The binder covers a patch of beta strands on a DUF6383 domain-containing protein from Bacteroidota, along with a short helix and nearby loops. Exposed aromatic side chains lie there among several glutamates.

Target sequence: MLGGSVVTSEVKISPTTGLSTLAAEGIYVWGERGEISIEIPDSASERTAHIYNVSGMLARTLSLQGTEGQVAVPAGIYIVRIGTAIEKVVVR

The binder is a nanobody, with the binding loops CDR1, CDR2 and CDR3. Starting sequence: QVQLVETGGGLVQPGGSLRLSCTASGFTFSYGPMNWVRQAPGKGLEWLSRILGSGHSTKYADSVKGRFTISRDNAKNTLYLQMNSLQPDDTAVYFCARLGRGAPYSDYDGYSWGQGTQVTVSS

Numbering runs sequentially along each chain, not by an antibody scheme. All structures and binding effects here are computed rather than measured. Each round edits the incumbent, the best design so far, and is judged against it.

## Round 1

Q: What does Y31W+G32A do in CDR1?

A: Binder Tyr31 rests against target Glu25, Gly26 and Pro41, and its backbone hydrogen-bonds to target Tyr28, which binder Gly32 grazes. The pair is predicted to weaken binding. No reliable pose emerges, perhaps because the loop lacks room for the added bulk.

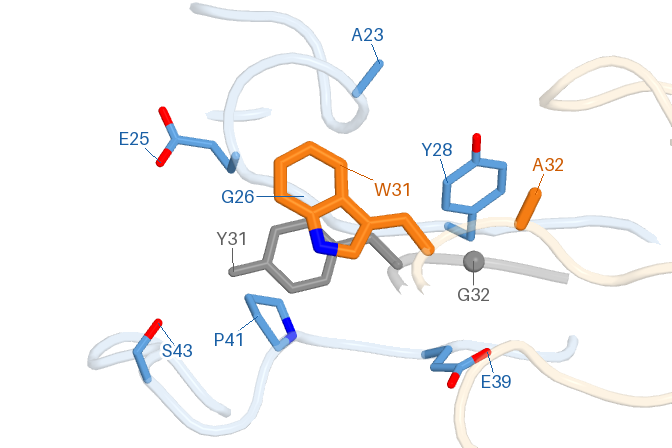
Y31W+G32A near target Glu25, Tyr28 and Pro41, with old side chains gray, new ones orange and target residues blue. Each close-up shows one of several predicted models, with close polar atoms joined by dashes; a bond that most other predictions lack is treated as absent in the text.

## Round 2

Q: How does S54Q+R101I fare?

A: The backbone of binder Ser54, in CDR2, hydrogen-bonds to target Glu39, while Arg101 in CDR3 brushes target Ile27, Tyr28 and Glu87. Predicted binding is weaker, and the binder's placement becomes uncertain. Losing a positive charge beside an acidic surface may contribute.

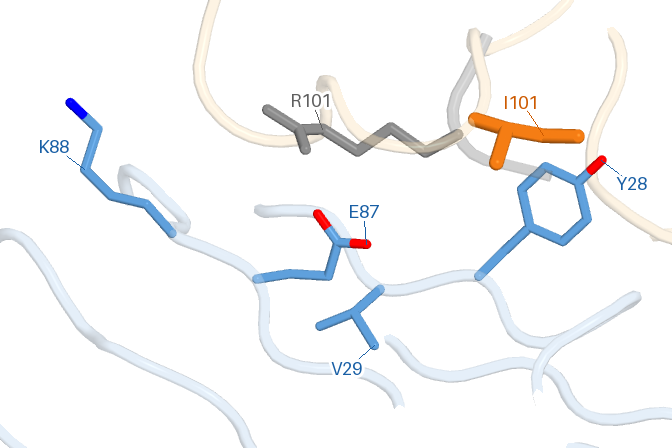
R101I, overlaid on the earlier pose, near target Tyr28 and Glu87.

## Round 3

Q: What follows from G102S+P104M in CDR3?

A: Neither old residue has a steady target partner. Predicted binding is about the same, so the incumbent stays. In a shifted pose, binder Ser102 hydrogen-bonds to target Glu87, Met104 meets target Lys88 and Trp113 meets target Val7. Binder Leu52 leaves target Glu39, so gains and losses may cancel.

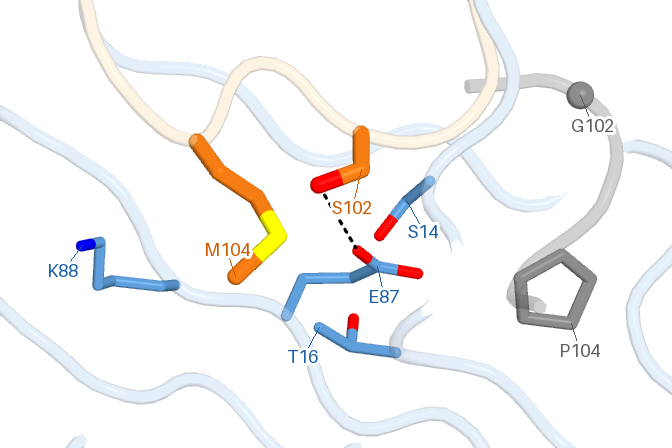
G102S+P104M near target Glu87 and Lys88, with the old binder laid onto the new pose.

## Round 4

Q: What about Y31F+R101K+G102K+S106W?

A: Binder Tyr31 lies against the target's helix, Arg101 makes only glancing contact, and Gly102 and Ser106 make none that lasts. The variant comes out behind in the prediction. With no dependable pose, the loss cannot be traced to any one edit.

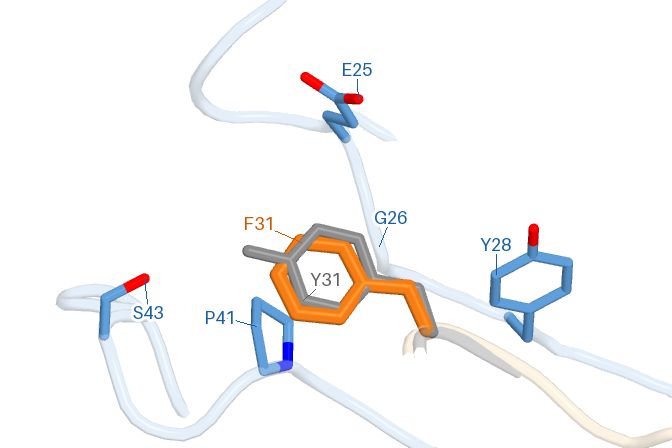
Y31F, overlaid on the earlier pose, near target Glu25, Gly26 and Pro41.

## Round 5

Q: What is the effect of H56N+Y105Q?

A: Neither His56 in CDR2 nor Tyr105 in CDR3 touches the target consistently. The modelled interaction gets stronger, and both edits are carried forward. The new residues also lack steady contacts, but the pose shifts, and binder Arg101 now lies against target Tyr28 and hydrogen-bonds to the backbone of target Ala24. The benefit seems indirect.

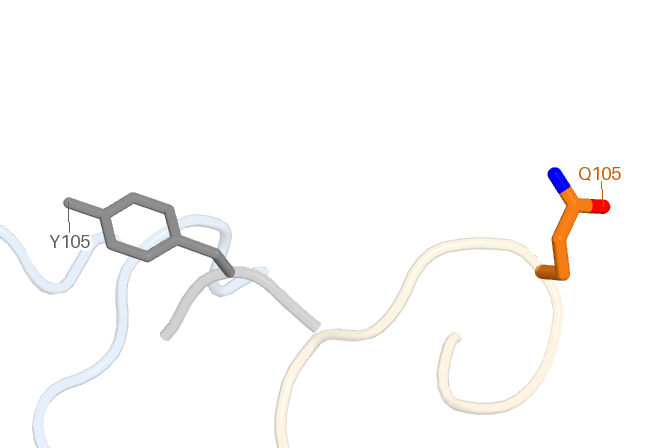
Y105Q, with the old binder laid onto the new pose and no target residue close enough to draw.

## Round 6

Q: How does S54Y+Y111L compare?

A: Binder Ser54 holds target Glu39 through its backbone, and Tyr111 in CDR3 has no regular partner. Predicted binding is much weaker, with no trustworthy pose. A ring at position 54 may crowd the glutamate, or Tyr111 may help shape its own loop.

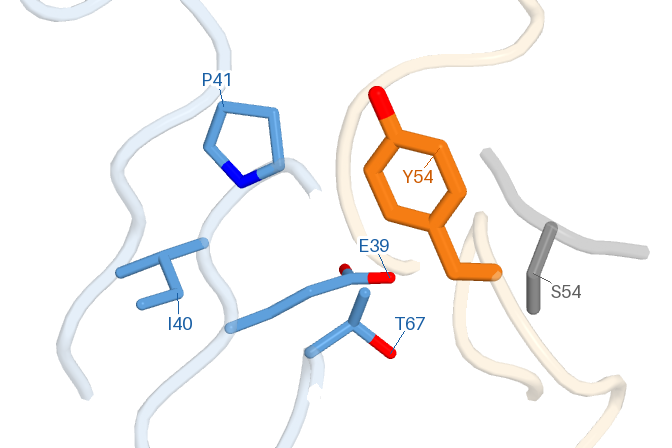
S54Y near target Glu39, Pro41 and Thr67.

## Round 7

Q: What happens with L52I+S57Y+D109Y+Y111H?

A: In CDR2, Leu52 nestles against target Trp30, Glu39 and Glu68, and Ser57 skims that last glutamate. Binder Asp109 and Tyr111 have no stable contacts. The set is predicted to weaken binding greatly, and the pose is unresolved. Isoleucine branches closer to the backbone than leucine and may fit the tryptophan poorly, though the other edits could matter as much.

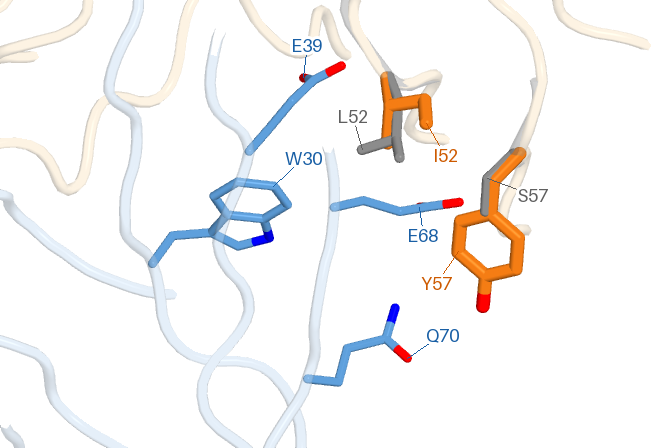
L52I+S57Y, overlaid on the earlier pose, near target Trp30, Glu39 and Glu68.

## Round 8

Q: What does S54G+G110K change?

A: Binder Ser54 bonds to target Glu39 by its backbone, while Gly110 in CDR3 has no steady contact. The variant comes out far ahead in the prediction and becomes the incumbent. Gly54 keeps the bond, and Lys110 finds no lasting partner.

The pose shifts, letting binder Ser57 hydrogen-bond to target Glu68. Target Tyr28 trades its hydrogen bonds with binder Tyr31 and Arg98 for one with the Leu99 backbone, and Arg98 now leans on it. Binder Tyr31 also leaves target Pro41. Glycine may let CDR2 settle differently, or lysine may complement the acidic surface from a distance.

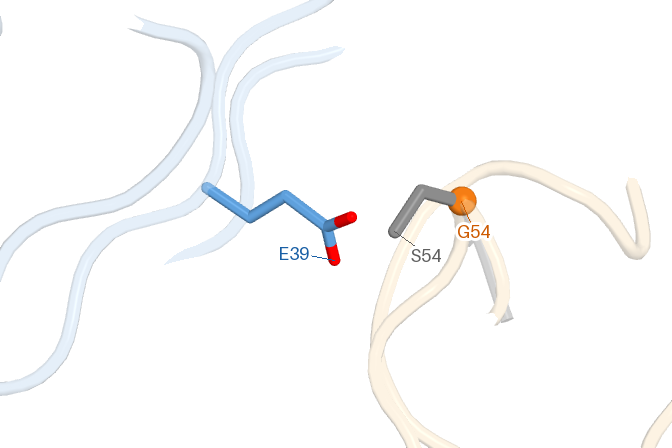
S54G beside target Glu39.

## Round 9

Q: Where does A103V+Q105L land?

A: Binder Ala103 and Gln105 both pair backbone to backbone with target Gly31, and Gln105 lies against target Glu32. The modelled interaction gets much weaker. Those contacts all persist, so they do not explain the drop.

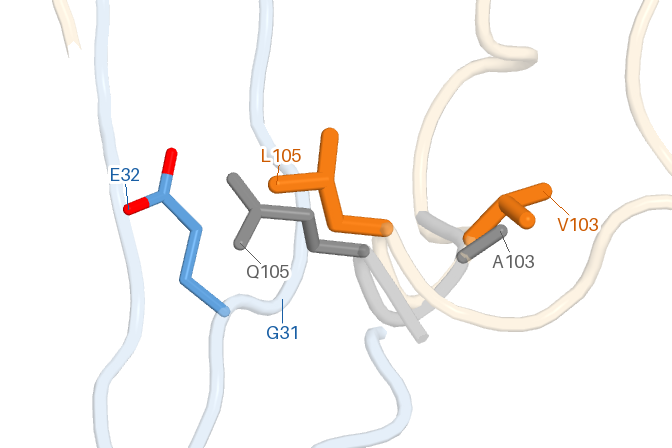
A103V+Q105L beside target Gly31 and Glu32.

## Round 10

Q: What comes of P33V+R50W+L52W+G102Y?

A: Binder Pro33 and Leu52 both meet target Trp30, Arg50 forms a salt bridge with target Glu32, and Gly102 shares backbone hydrogen bonds with target Val29 and Val90. Predicted binding is far weaker, and no convincing pose is found. The edits remove the bridge's positive charge, and the large rings probably crowd a close fit.

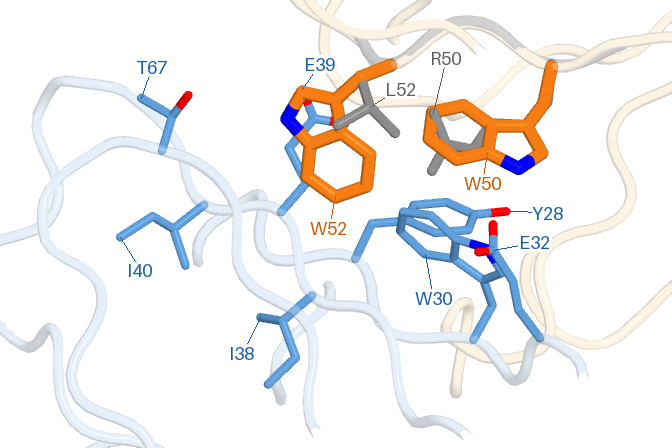
R50W+L52W, overlaid on the earlier pose, near target Trp30, Glu32 and Glu39.

## Round 11

Q: How does CDR3 respond to L99V+G102F?

A: Binder Leu99 rests on target Trp30 and bonds by its backbone to target Tyr28, while Gly102 pairs with target Val29 and Val90. The variant falls far behind in the prediction. Both new residues only graze the target in a shifted pose, and binder Arg101 and Ala103 lose their bonds to the target backbone. A shorter side chain at 99 or a bulky one at 102 may dislodge the loop.

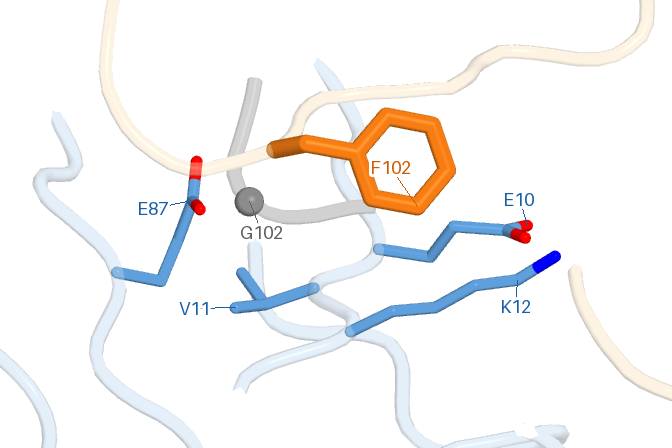
G102F near target Glu10, Lys12 and Glu87, with the old binder laid onto the new pose.

## Round 12

Q: And P104G+S106Y?

A: Binder Pro104 sits against target Val90 and Arg92, and Ser106 just reaches that arginine. These edits are predicted to weaken binding. Gly104 only brushes target Gly31 and Val90, as Tyr106 does target Arg33. Lost packing and a floppier loop are plausible causes.

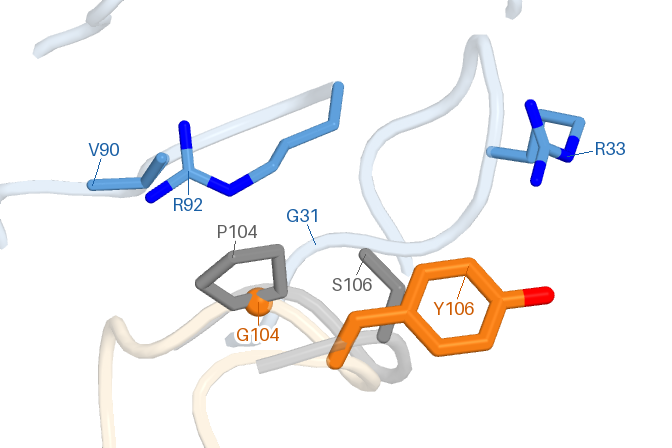
P104G+S106Y near target Arg33, Val90 and Arg92.

## Round 13

Q: What results from Q105Y+Y111F?

A: Binder Gln105 engages target Gly31 and Glu32, whereas Tyr111 has no persistent contact. Predicted binding is much weaker. The pose is too uncertain to show whether the added ring or the missing hydroxyl is responsible.

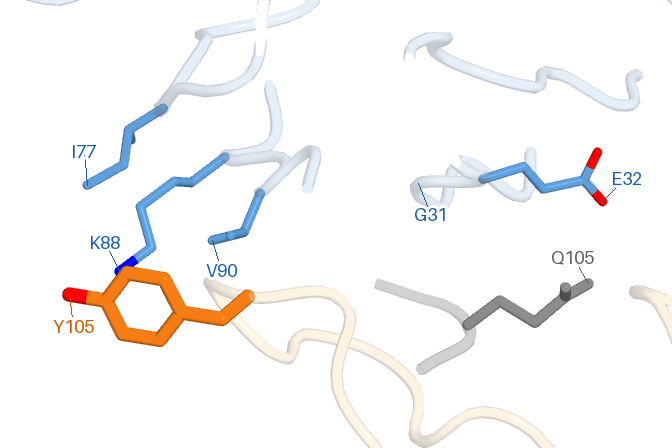
Q105Y, overlaid on the earlier pose, near target Gly31 and Glu32.

## Round 14

Q: How does G54R+R101S turn out?

A: Binder Gly54 bonds to target Glu39. Binder Arg101 stretches along target Ala23, Tyr28 and Glu87 and hydrogen-bonds to the backbone of target Ile27. The modelled interaction gets weaker. Yet Arg54 keeps the backbone bond and adds a salt bridge to target Asp42, while Ser101 still touches target Tyr28 and hydrogen-bonds to target Val29 and Glu87. New polar contacts may not repay the cost of shedding water and losing Arg101's reach.

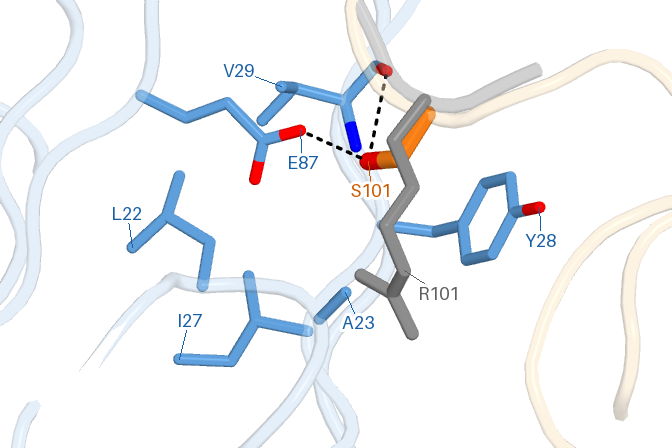
R101S near target Ile27, Tyr28, Val29 and Glu87.

## Round 15

Q: What does Y31S+A103Y bring?

A: Binder Tyr31 touches target Gly26, and Ala103 pairs with the backbone of target Gly31. The edits are predicted to weaken binding sharply. The pose moves, and Tyr103 loses that pairing. The Ser31 backbone bonds to target Tyr28, but binder Gly54 and Leu99 lose their backbone bonds. A ring at 103 may not fit against the strand.

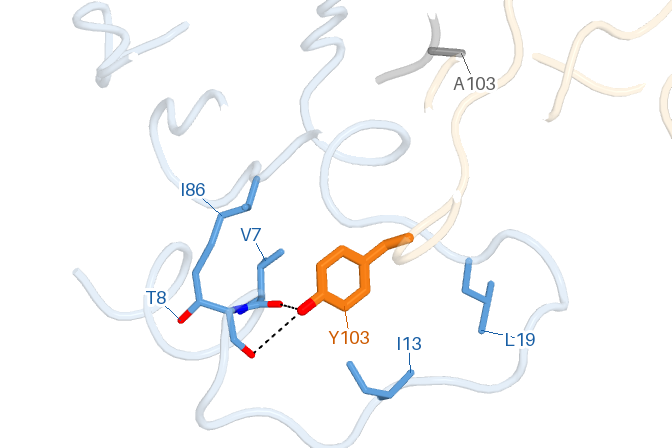
A103Y near target Leu19 and Ile86, with the old binder laid onto the new pose.

## Round 16

Q: How does K59Y+P104L perform?

A: Lys59 in CDR2 forms salt bridges with target Glu32 and Glu35, and binder Pro104 lies against target Val90 and Arg92. The variant comes out far behind in the prediction, without a credible pose. Tyrosine cannot replace lysine's charge, a likely cost, although the leucine may contribute.

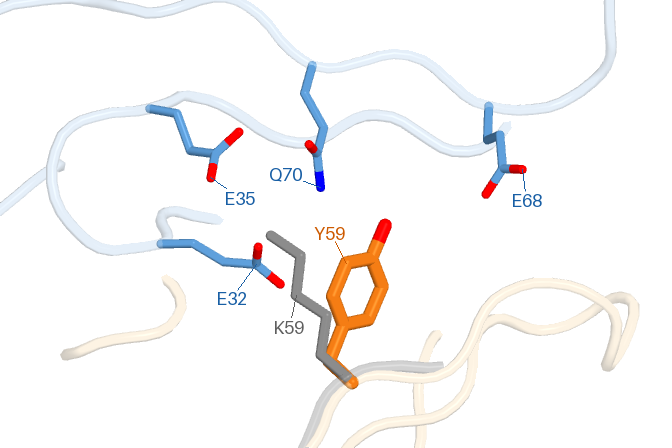
K59Y, overlaid on the earlier pose, near target Glu32 and Glu35.

## Round 17

Q: What happens with G54S+P104D+Q105Y+K110S?

A: Binder Gly54 bonds to target Glu39, Pro104 meets target Val90 and Arg92, Gln105 engages target Gly31 and Glu32, and Lys110 has no steady partner. Predicted binding is stronger, making this the incumbent.

Ser54 adds a side-chain hydrogen bond to target Glu39. Asp104 fits against target Gly31, Val91 and Arg92, bonding to that arginine's backbone. Tyr105 keeps the glutamine's contacts and reaches target Arg33, as do framework residues Trp47 and Tyr60 of the binder, while Ser57 loses its bond to target Glu68. Aspartate plausibly suits this arginine-bearing corner, but no edit is isolated. Given round 13, the value of Tyr105 may depend on its neighbours.

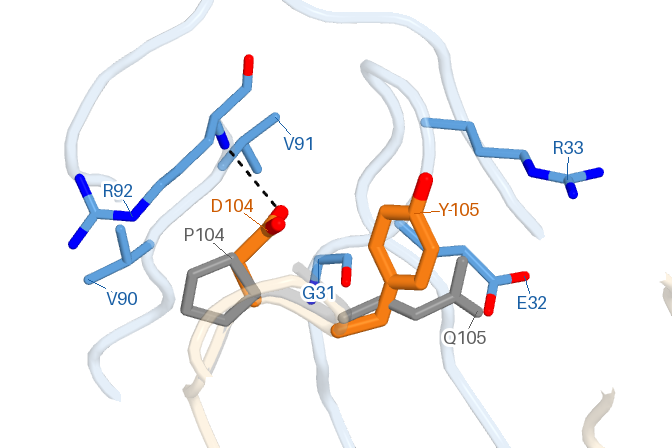
P104D+Q105Y near target Gly31, Arg33 and Arg92.

## Round 18

Q: What is the effect of G100D+S106Y?

A: Binder Gly100 lightly touches target Tyr28, as Ser106 does target Arg92. The modelled interaction gets far weaker. Neither new residue gains a firm contact. The binder shifts toward target Ala24, Glu25 and Pro41, losing its framework contacts with target Arg33 and the Ser54 side-chain bond. The edits may reshape CDR3 enough to tilt the whole nanobody.

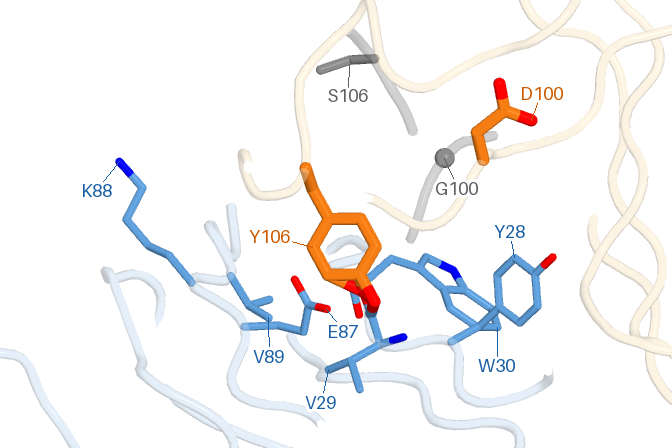
G100D+S106Y near target Tyr28, Trp30 and Glu87, with the old binder laid onto the new pose.

## Round 19

Q: What does G32Y+G102A do?

A: Binder Gly32 skims target Tyr28 and Glu39, and Gly102 pairs with the backbones of target Val29 and Val90. Predicted binding is much weaker, and the pose cannot be placed reliably. Either glycine may occupy a space too tight for its replacement.

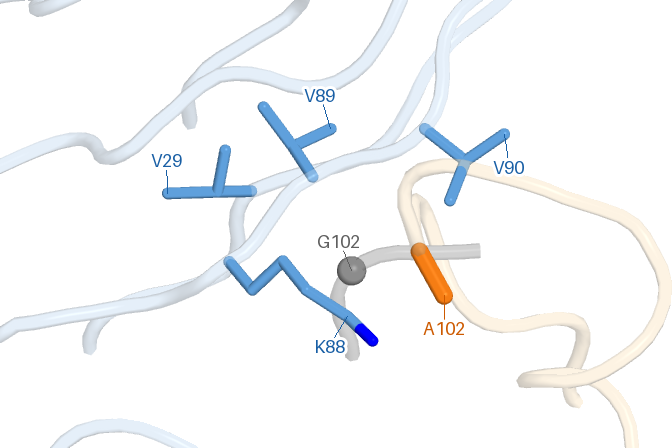
G102A, overlaid on the earlier pose, near target Val29 and Val90.

## The resulting design

The round 17 design is the best overall, with a confident modelled interface and far stronger predicted binding than the start. Positions 54 and 105 are back to their starting residues, so the net change is H56N+P104D+G110S.

Final sequence: QVQLVETGGGLVQPGGSLRLSCTASGFTFSYGPMNWVRQAPGKGLEWLSRILGSGNSTKYADSVKGRFTISRDNAKNTLYLQMNSLQPDDTAVYFCARLGRGADYSDYDSYSWGQGTQVTVSS

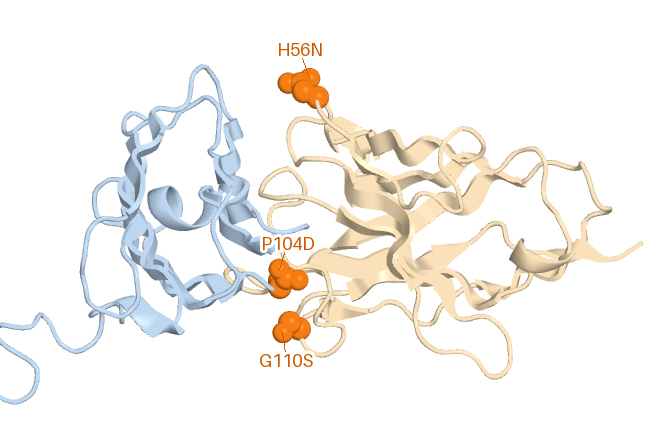
The final complex, with the target pale blue, the binder pale orange and side chains that differ from the start as orange spheres.

## What the target wants

Because edits always come in groups, preferences at single positions are inferences. The predictions favor a binder that covers target Tyr28 and Trp30 with nonpolar Pro33, Leu52 and Leu99 and the long side chains of Arg98 and Arg101, with Tyr31 against the helix. They favor positive charges at binder 50 and 59 facing target Glu32 and Glu35, and a small glycine or serine at 54 beside target Glu39.

In CDR3, they favor a backbone that pairs with the target's strands, with small Gly102 and Ala103, followed by Asp104 and Tyr105 together near target Arg92 and Arg33. Variants that add bulk at binder 32, 54, 103 or 106, replace Gly102 once it is paired, or remove the salt bridges all fall behind in the prediction. So do all that replace Tyr111, so even a residue without steady target contact may be best left alone.